Client: The site that interests me features a leucine on a loop, near a helix bearing a histidine and several arginines. The target is a DUF4406 domain-containing protein from the Brucella/Ochrobactrum group, and the binder is a 70-residue minibinder.

Target sequence: MTGCPPVRAGERGKTIYLSGPMTGLPEYNYPAFHRVARELRAGGHYVYNPAEFLFDGPMDAYPIRDAMAAHCAFLCQCADTIVLLSGWKASKGAGIELSLAHYLGLHVVEWRGAE

Starting binder: NLAKDDERVDVPIKIRKNDGERLELVLQDMTAKEAKKLIKELMKEYGVSRKQVIVRAYDEDGYAVELDLN

Consultant: That leucine is target L54, which meets binder strand residues P12, K14, I54 and R56. Along the helix, binder D10 pairs with target R38 and R41, and binder Y58 rests against target H34. All these complexes are modelled, and every binding outcome is predicted from them rather than measured.

Client: Take D10F/Y58F. Binder D10 has those salt bridges, and Y58 touches target E52 as well as H34. Is this variant a stronger or weaker binder than the start?

Consultant: Neither; predicted binding is about equal, so the start remains the parent sequence, the one we build on. The binder shifts, with F10 against target H34 and F58 against Y30 and H34. New contacts with target F55 and D56 may offset the lost salt bridges.

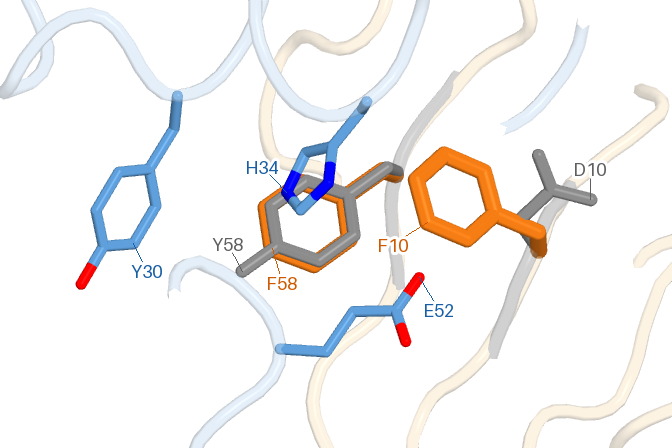
Binder D10F/Y58F near target Y30, H34 and E52, with the old binder laid onto the new pose, old side chains gray, new ones orange and target residues blue. The close-ups each come from a single predicted structure, whose polar contacts are dashed; a bond that most other predictions lack is treated as absent in the text.

Client: Binder Q28, on the second strand, lies against target R41 and hydrogen-bonds to it. Should Q28K go into affinity maturation?

Consultant: Yes; it is predicted to boost binding and joins the parent sequence. K28 still touches target R41, despite their like charges, and binder D10 loses its bridge to R41. D10 also escapes a close approach to the acidic target E52, which may help, but the contacts don't clearly explain the gain.

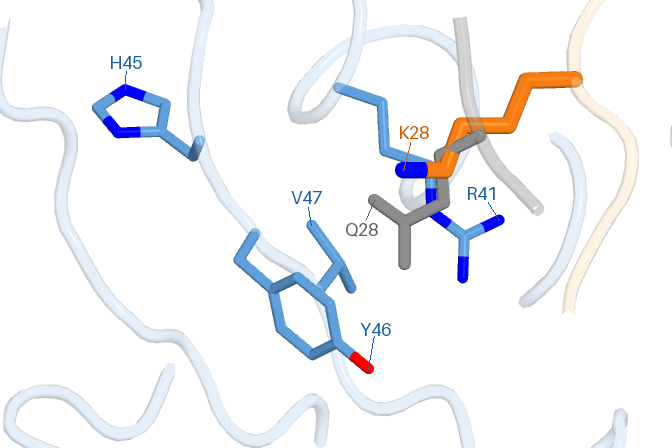
Binder Q28K beside target R41, H45, Y46 and V47.

Client: Binder R56, on the third strand, leans on target L54. Is R56H beneficial, detrimental or neutral?

Consultant: Strongly detrimental in the prediction, so R56 stays. The variant has no reliable placement on the target. Perhaps a short ring cannot cover the leucine as a long, flexible side chain does.

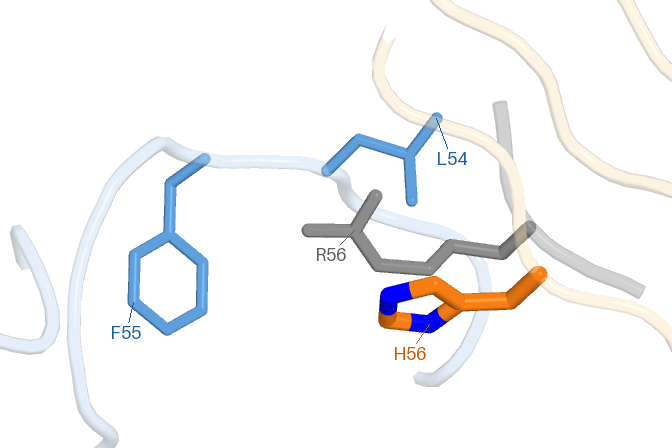
Binder R56H with target L54 and F55.

Client: Binder K14 touches target L54 and hydrogen-bonds to its backbone, while binder loop residue E60 touches target R38. Does K14I/E60R bind more strongly or more weakly than the parent sequence?

Consultant: Far more weakly, by prediction, with no dependable bound arrangement. Arginine could repel target R38, and isoleucine cannot make lysine's hydrogen bond, but I cannot separate the effects.

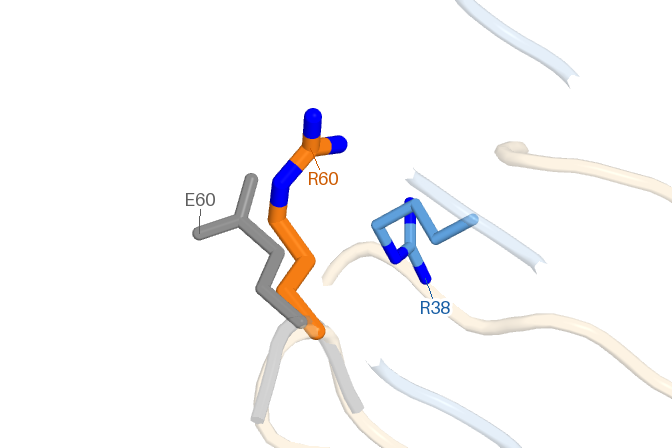
Binder E60R next to target R38.

Client: Binder Y63 sits in a loop against target E27 and P31. Should Y63E go forward?

Consultant: No; it is expected to undermine binding, and the complex becomes uncertain. Aromatic rings sit well against proline, whereas glutamate probably gives up that fit and brings a negative charge toward target E27.

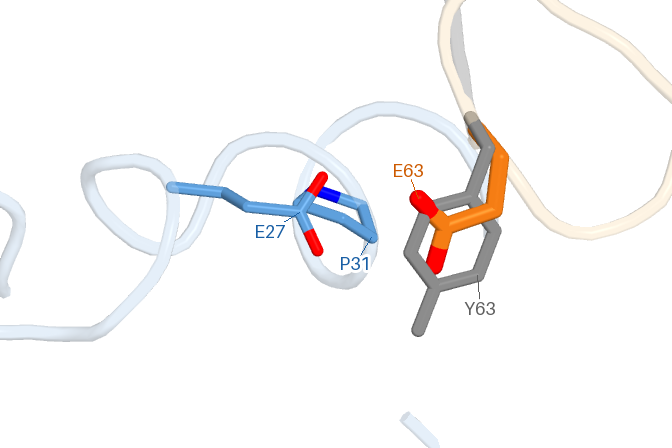
Binder Y63E near target E27 and P31.

Client: Binder K14 and R56 both touch target L54, with K14 also bonding to its backbone. Which label fits K14L/R56K: beneficial, detrimental or neutral?

Consultant: Beneficial, as modelled, and both replacements enter the parent sequence. Each new side chain still touches L54, though the hydrogen bond is gone. Leucine against leucine plausibly makes a better hydrophobic match, while lysine keeps a long, flexible chain at 56. Neither can take the credit alone.

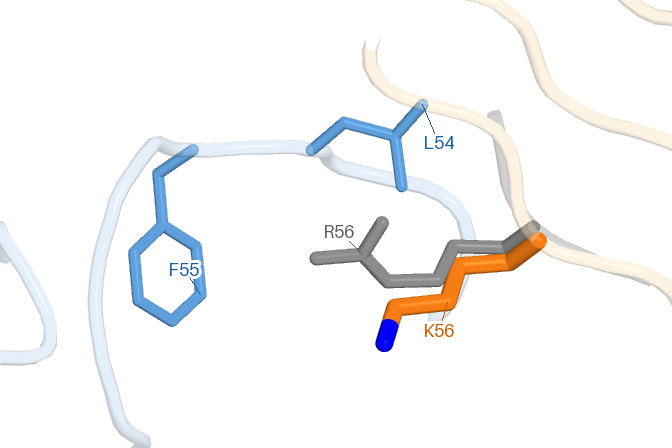
Binder R56K beside target L54 and F55.

Client: Binder D29, on the second strand, forms a salt bridge with target R38, and loop residue G62 skims target Y30, P31, H34 and R35. Is D29Q/G62M stronger or weaker?

Consultant: Much weaker in the prediction, without a trustworthy docking position. Glutamine removes the charge that pairs with R38, and methionine may crowd a spot where glycine fits. Either could be responsible.

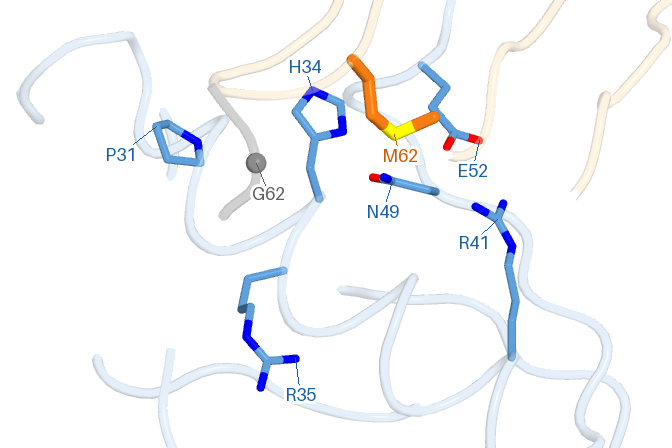
Binder G62M, laid onto the earlier design's pose, among target residues including P31, H34 and R35.

Client: Binder Y58, on the third strand, rests on target H34. Should Y58F by itself go into maturation?

Consultant: No; predicted binding falls sharply, and no convincing complex emerges. Only a hydroxyl is removed, suggesting that a polar group matters in this arrangement. The same replacement is tolerated alongside D10F, but that involves an earlier parent sequence and a shifted pose.

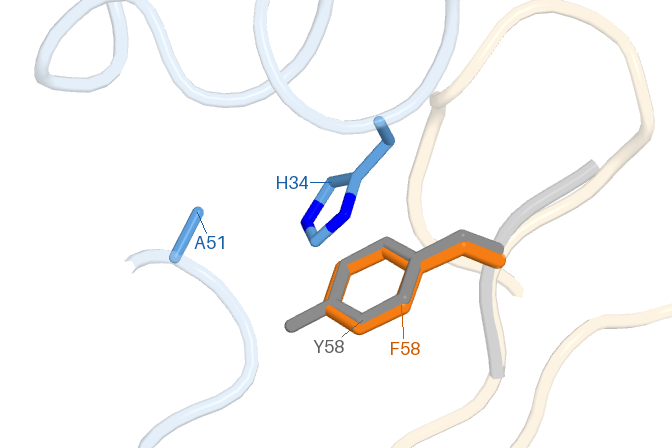
Binder Y58F with target H34 and A51.

Client: Binder R22, on the second strand, only grazes target L54, while D29 pairs with target R38. How would you label R22Y/D29A?

Consultant: Highly detrimental, as computed, and the binder's position is unresolved. This variant shares the loss of aspartate with D29Q/G62M, which points toward that salt bridge, although the new tyrosine could also contribute.

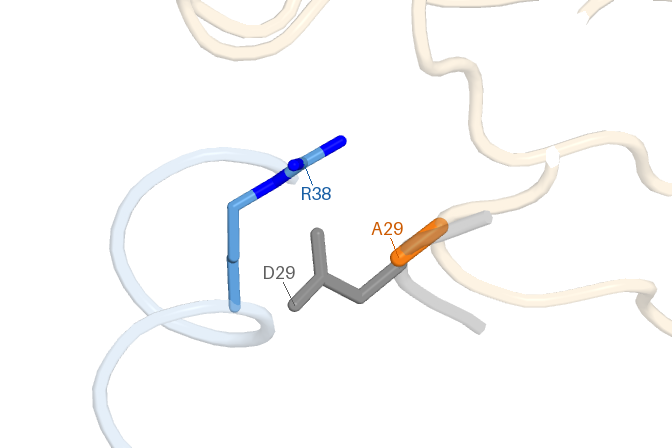
Binder D29A near target R38.

Client: Binder R8, on the first strand, makes only glancing contact with target R38. Is the R8K variant stronger or weaker?

Consultant: Far weaker, according to the prediction, so R8 stays. Lysine makes similarly faint contact, and binder D61 gains a backbone hydrogen bond with target R35. These contacts don't explain the drop.

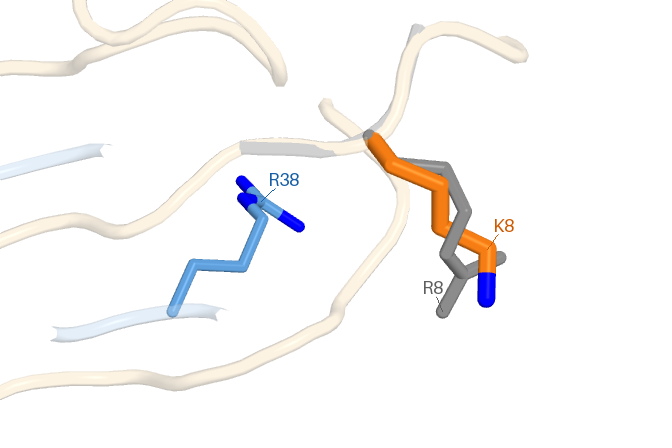
Binder R8K beside target R38.

Client: Binder K28 lies against the like-charged target R41, and Y58 against target H34. Should K28M/Y58S be carried forward?

Consultant: No; it seems to weaken binding in the model. Both new residues keep those neighbours, and the charge conflict disappears, but binder D29 loses its bridge to target R38. That loss, or serine's smaller surface, may outweigh the relief.

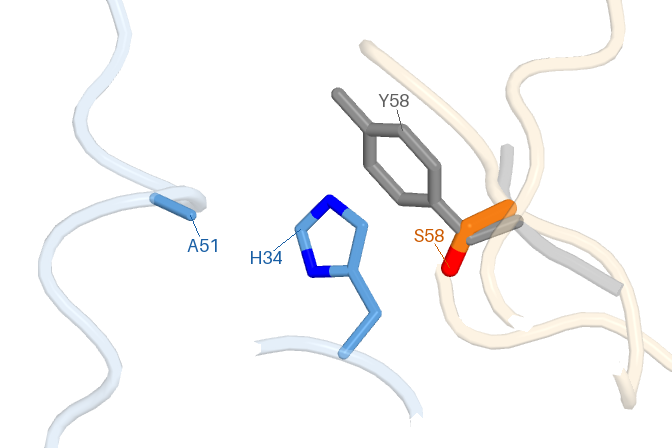
Binder Y58S near target H34 and A51.

Client: Binder L14 contacts target L54, and E60 contacts target R38. Is L14A/E60W beneficial, detrimental or neutral?

Consultant: Predicted to be very detrimental. Both contacts persist, and binder R22 gains a hydrogen bond to the L54 backbone. However, binder K28 leaves target R41, and D29 loses its bridge to R38. Alanine probably covers the leucine poorly, while bulky tryptophan may disturb the contacts with the arginines.

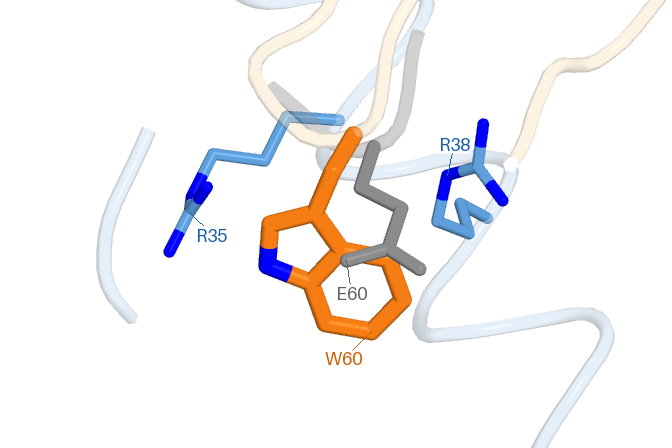
Binder E60W with target R35 and R38.

Client: Binder D10 forms a salt bridge with target R38, and Y63 touches target E27 and P31. Is D10K/Y63L stronger or weaker than the parent sequence?

Consultant: Much weaker, as modelled, with no well-defined complex. Lysine turns an attraction to R38 into likely repulsion, which the uncharged phenylalanine at 10 avoids. Losing the aromatic ring at 63 may also hurt.

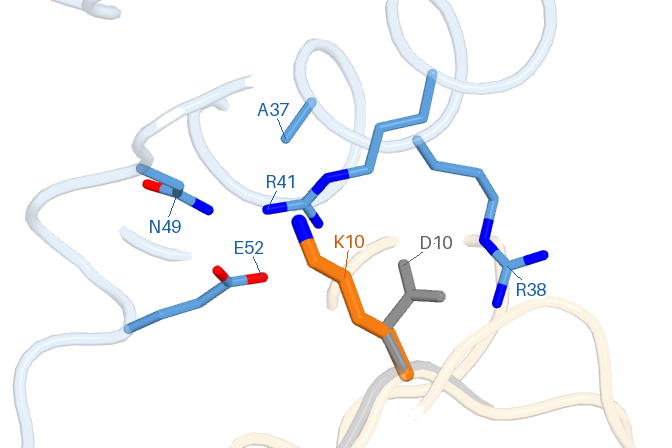
Binder D10K, laid onto the earlier design's pose, near target residues including R38, R41 and E52.

Client: Binder R16, on the first strand, forms a salt bridge with target D56, while loop residue D61 brushes target P31 and R35. Does R16Y/D61I belong in the maturation round?

Consultant: No; computed binding declines. Y16 scarcely reaches D56, and I61 stays at the fringe of P31 and R35. The likely cost is giving up a charge pair without gaining substantial hydrophobic contact.

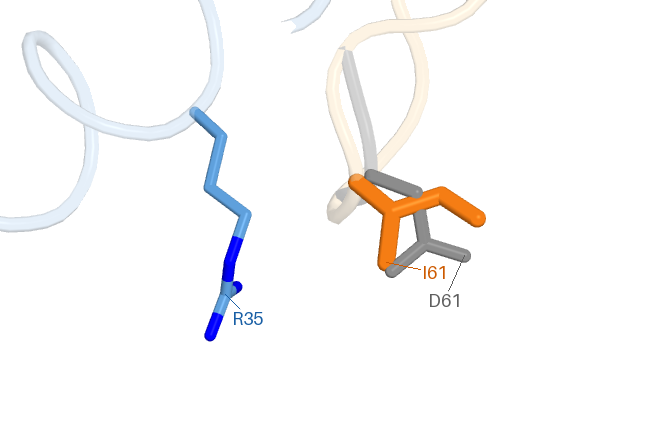
Binder D61I beside target R35.

Client: Back to binder Y58 and its contact with target H34. What label does Y58H get?

Consultant: Neutral in the prediction, so the parent sequence keeps tyrosine. Histidine holds the H34 contact, and also touches and hydrogen-bonds to target E52. Taken with the phenylalanine and serine variants, this suggests that a ring with a polar group suits this pose.

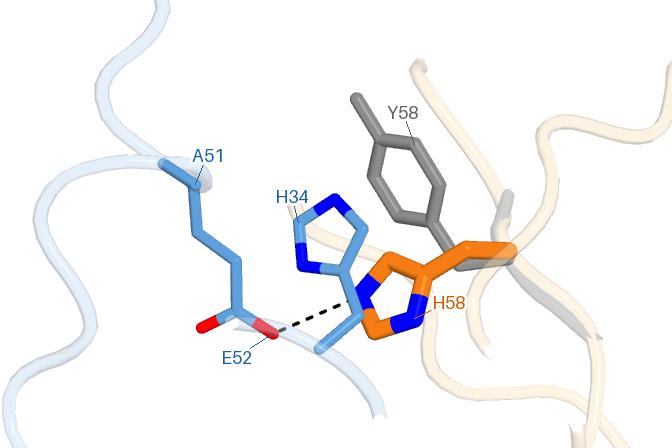
Binder Y58H with target H34, A51 and E52.

Client: Binder V26, on the second strand, sits against target E52. Is V26L stronger or weaker?

Consultant: Neither; it is expected to bind about equally, and valine stays. Leucine reaches target R41 as well as E52, but binder K28 loses contact with R41 and D29 loses its bridge to R38. The gain and losses may cancel.

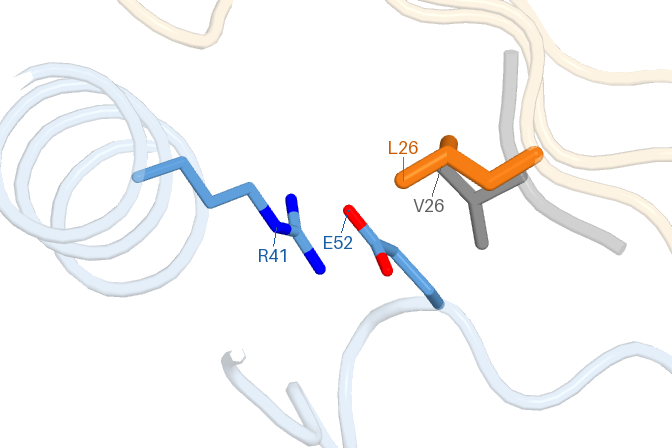
Binder V26L near target R41 and E52.

Client: With binder L14 against target L54 and E60 against target R38, should L14F/E60A go forward?

Consultant: No; it is predicted to undermine binding severely, leaving no credible placement. Phenylalanine may be too bulky at 14, and alanine removes an acid near R38. The pairing leaves the cause open.

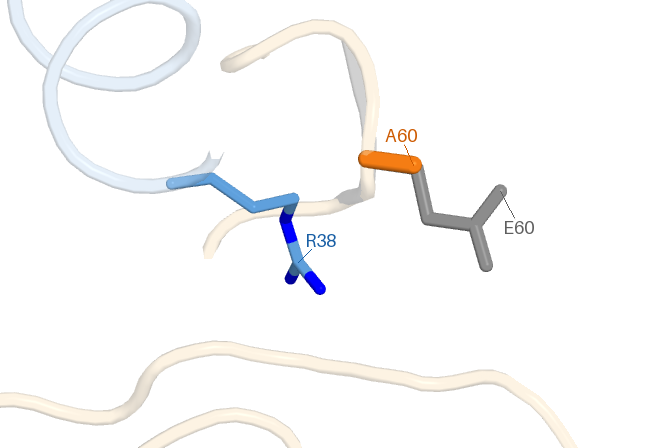
Binder E60A next to target R38.

Client: E60D shortens that same binder side chain lying against target R38, while keeping its charge. Beneficial, detrimental or neutral?

Consultant: Detrimental, as computed, so E60 stays. Aspartate forms a salt bridge with R38 in place of glutamate's packing contact. I infer that reach matters here, and that a new salt bridge need not repay lost packing.

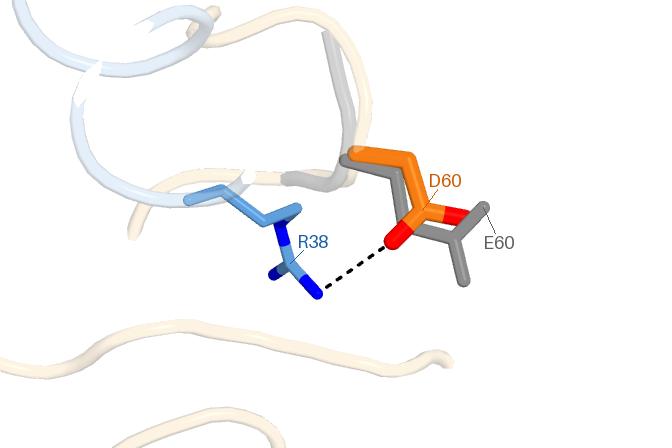
Binder E60D with target R38.

Client: Binder E24, on the second strand, has no consistent contact with the target. Is E24Q a stronger or weaker binder than the parent sequence?

Consultant: A far stronger one in the prediction, and it becomes the parent sequence. Q24 settles against target F53 and L54 and hydrogen-bonds to the L54 backbone. Binder L14 also reaches target F55, while binder I54 leaves target L54 and Y63 leaves target E27. A neutral amide is probably easier to bury beside hydrophobic residues than a carboxylate, and it can donate a hydrogen bond.

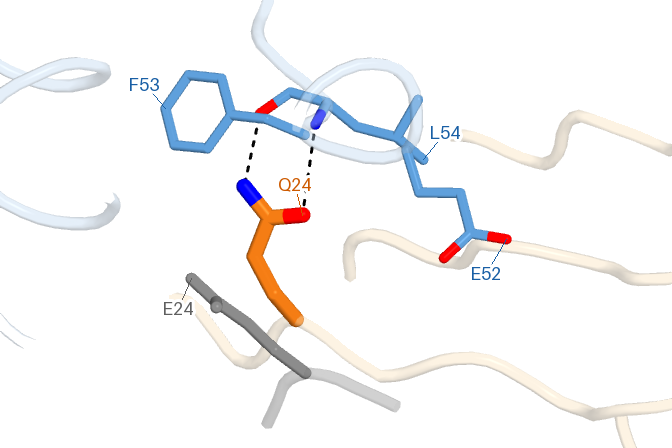
Binder E24Q beside target E52, F53 and L54.

Client: Which design comes out best overall?

Consultant: The one carrying K14L/E24Q/Q28K/R56K. It is predicted to bind far better than the start, with a confidently modelled interface.

Final binder: NLAKDDERVDVPILIRKNDGERLQLVLKDMTAKEAKKLIKELMKEYGVSRKQVIVKAYDEDGYAVELDLN

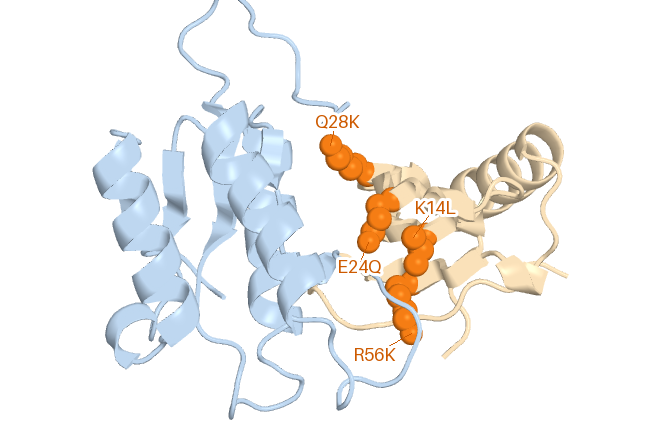
The whole final complex, with the target pale blue, the binder pale orange and side chains that differ from the start as orange spheres.

Client: So what does this target want from a binder?

Consultant: The predictions favor surrounding target L54 and its neighbouring phenylalanines with binder P12, a leucine at 14, a long flexible side chain at 56 and a neutral amide at 24 that bonds to the loop's backbone. The amide has the clearest support, since the leucine and the lysine at 56 arrive together.

Around that patch, they favor binder acids D10, D29 and E60 facing target R38, with D10 also pairing with R41 in the final design, and binder R16 opposite target D56. Much of that evidence comes from paired replacements. They also favor a polar ring, tyrosine or histidine, at binder 58 against target H34, and tyrosine at 63 against target P31. Binder R8 and K28 are preferred too, though their contacts don't show why.

The predictions argue against histidine at binder 56, a lone phenylalanine replacement at 58, glutamate at 24 or 63, and shortening E60. Replacements that put a positive charge at 10 or 60, or remove the acid at 29, also look best avoided.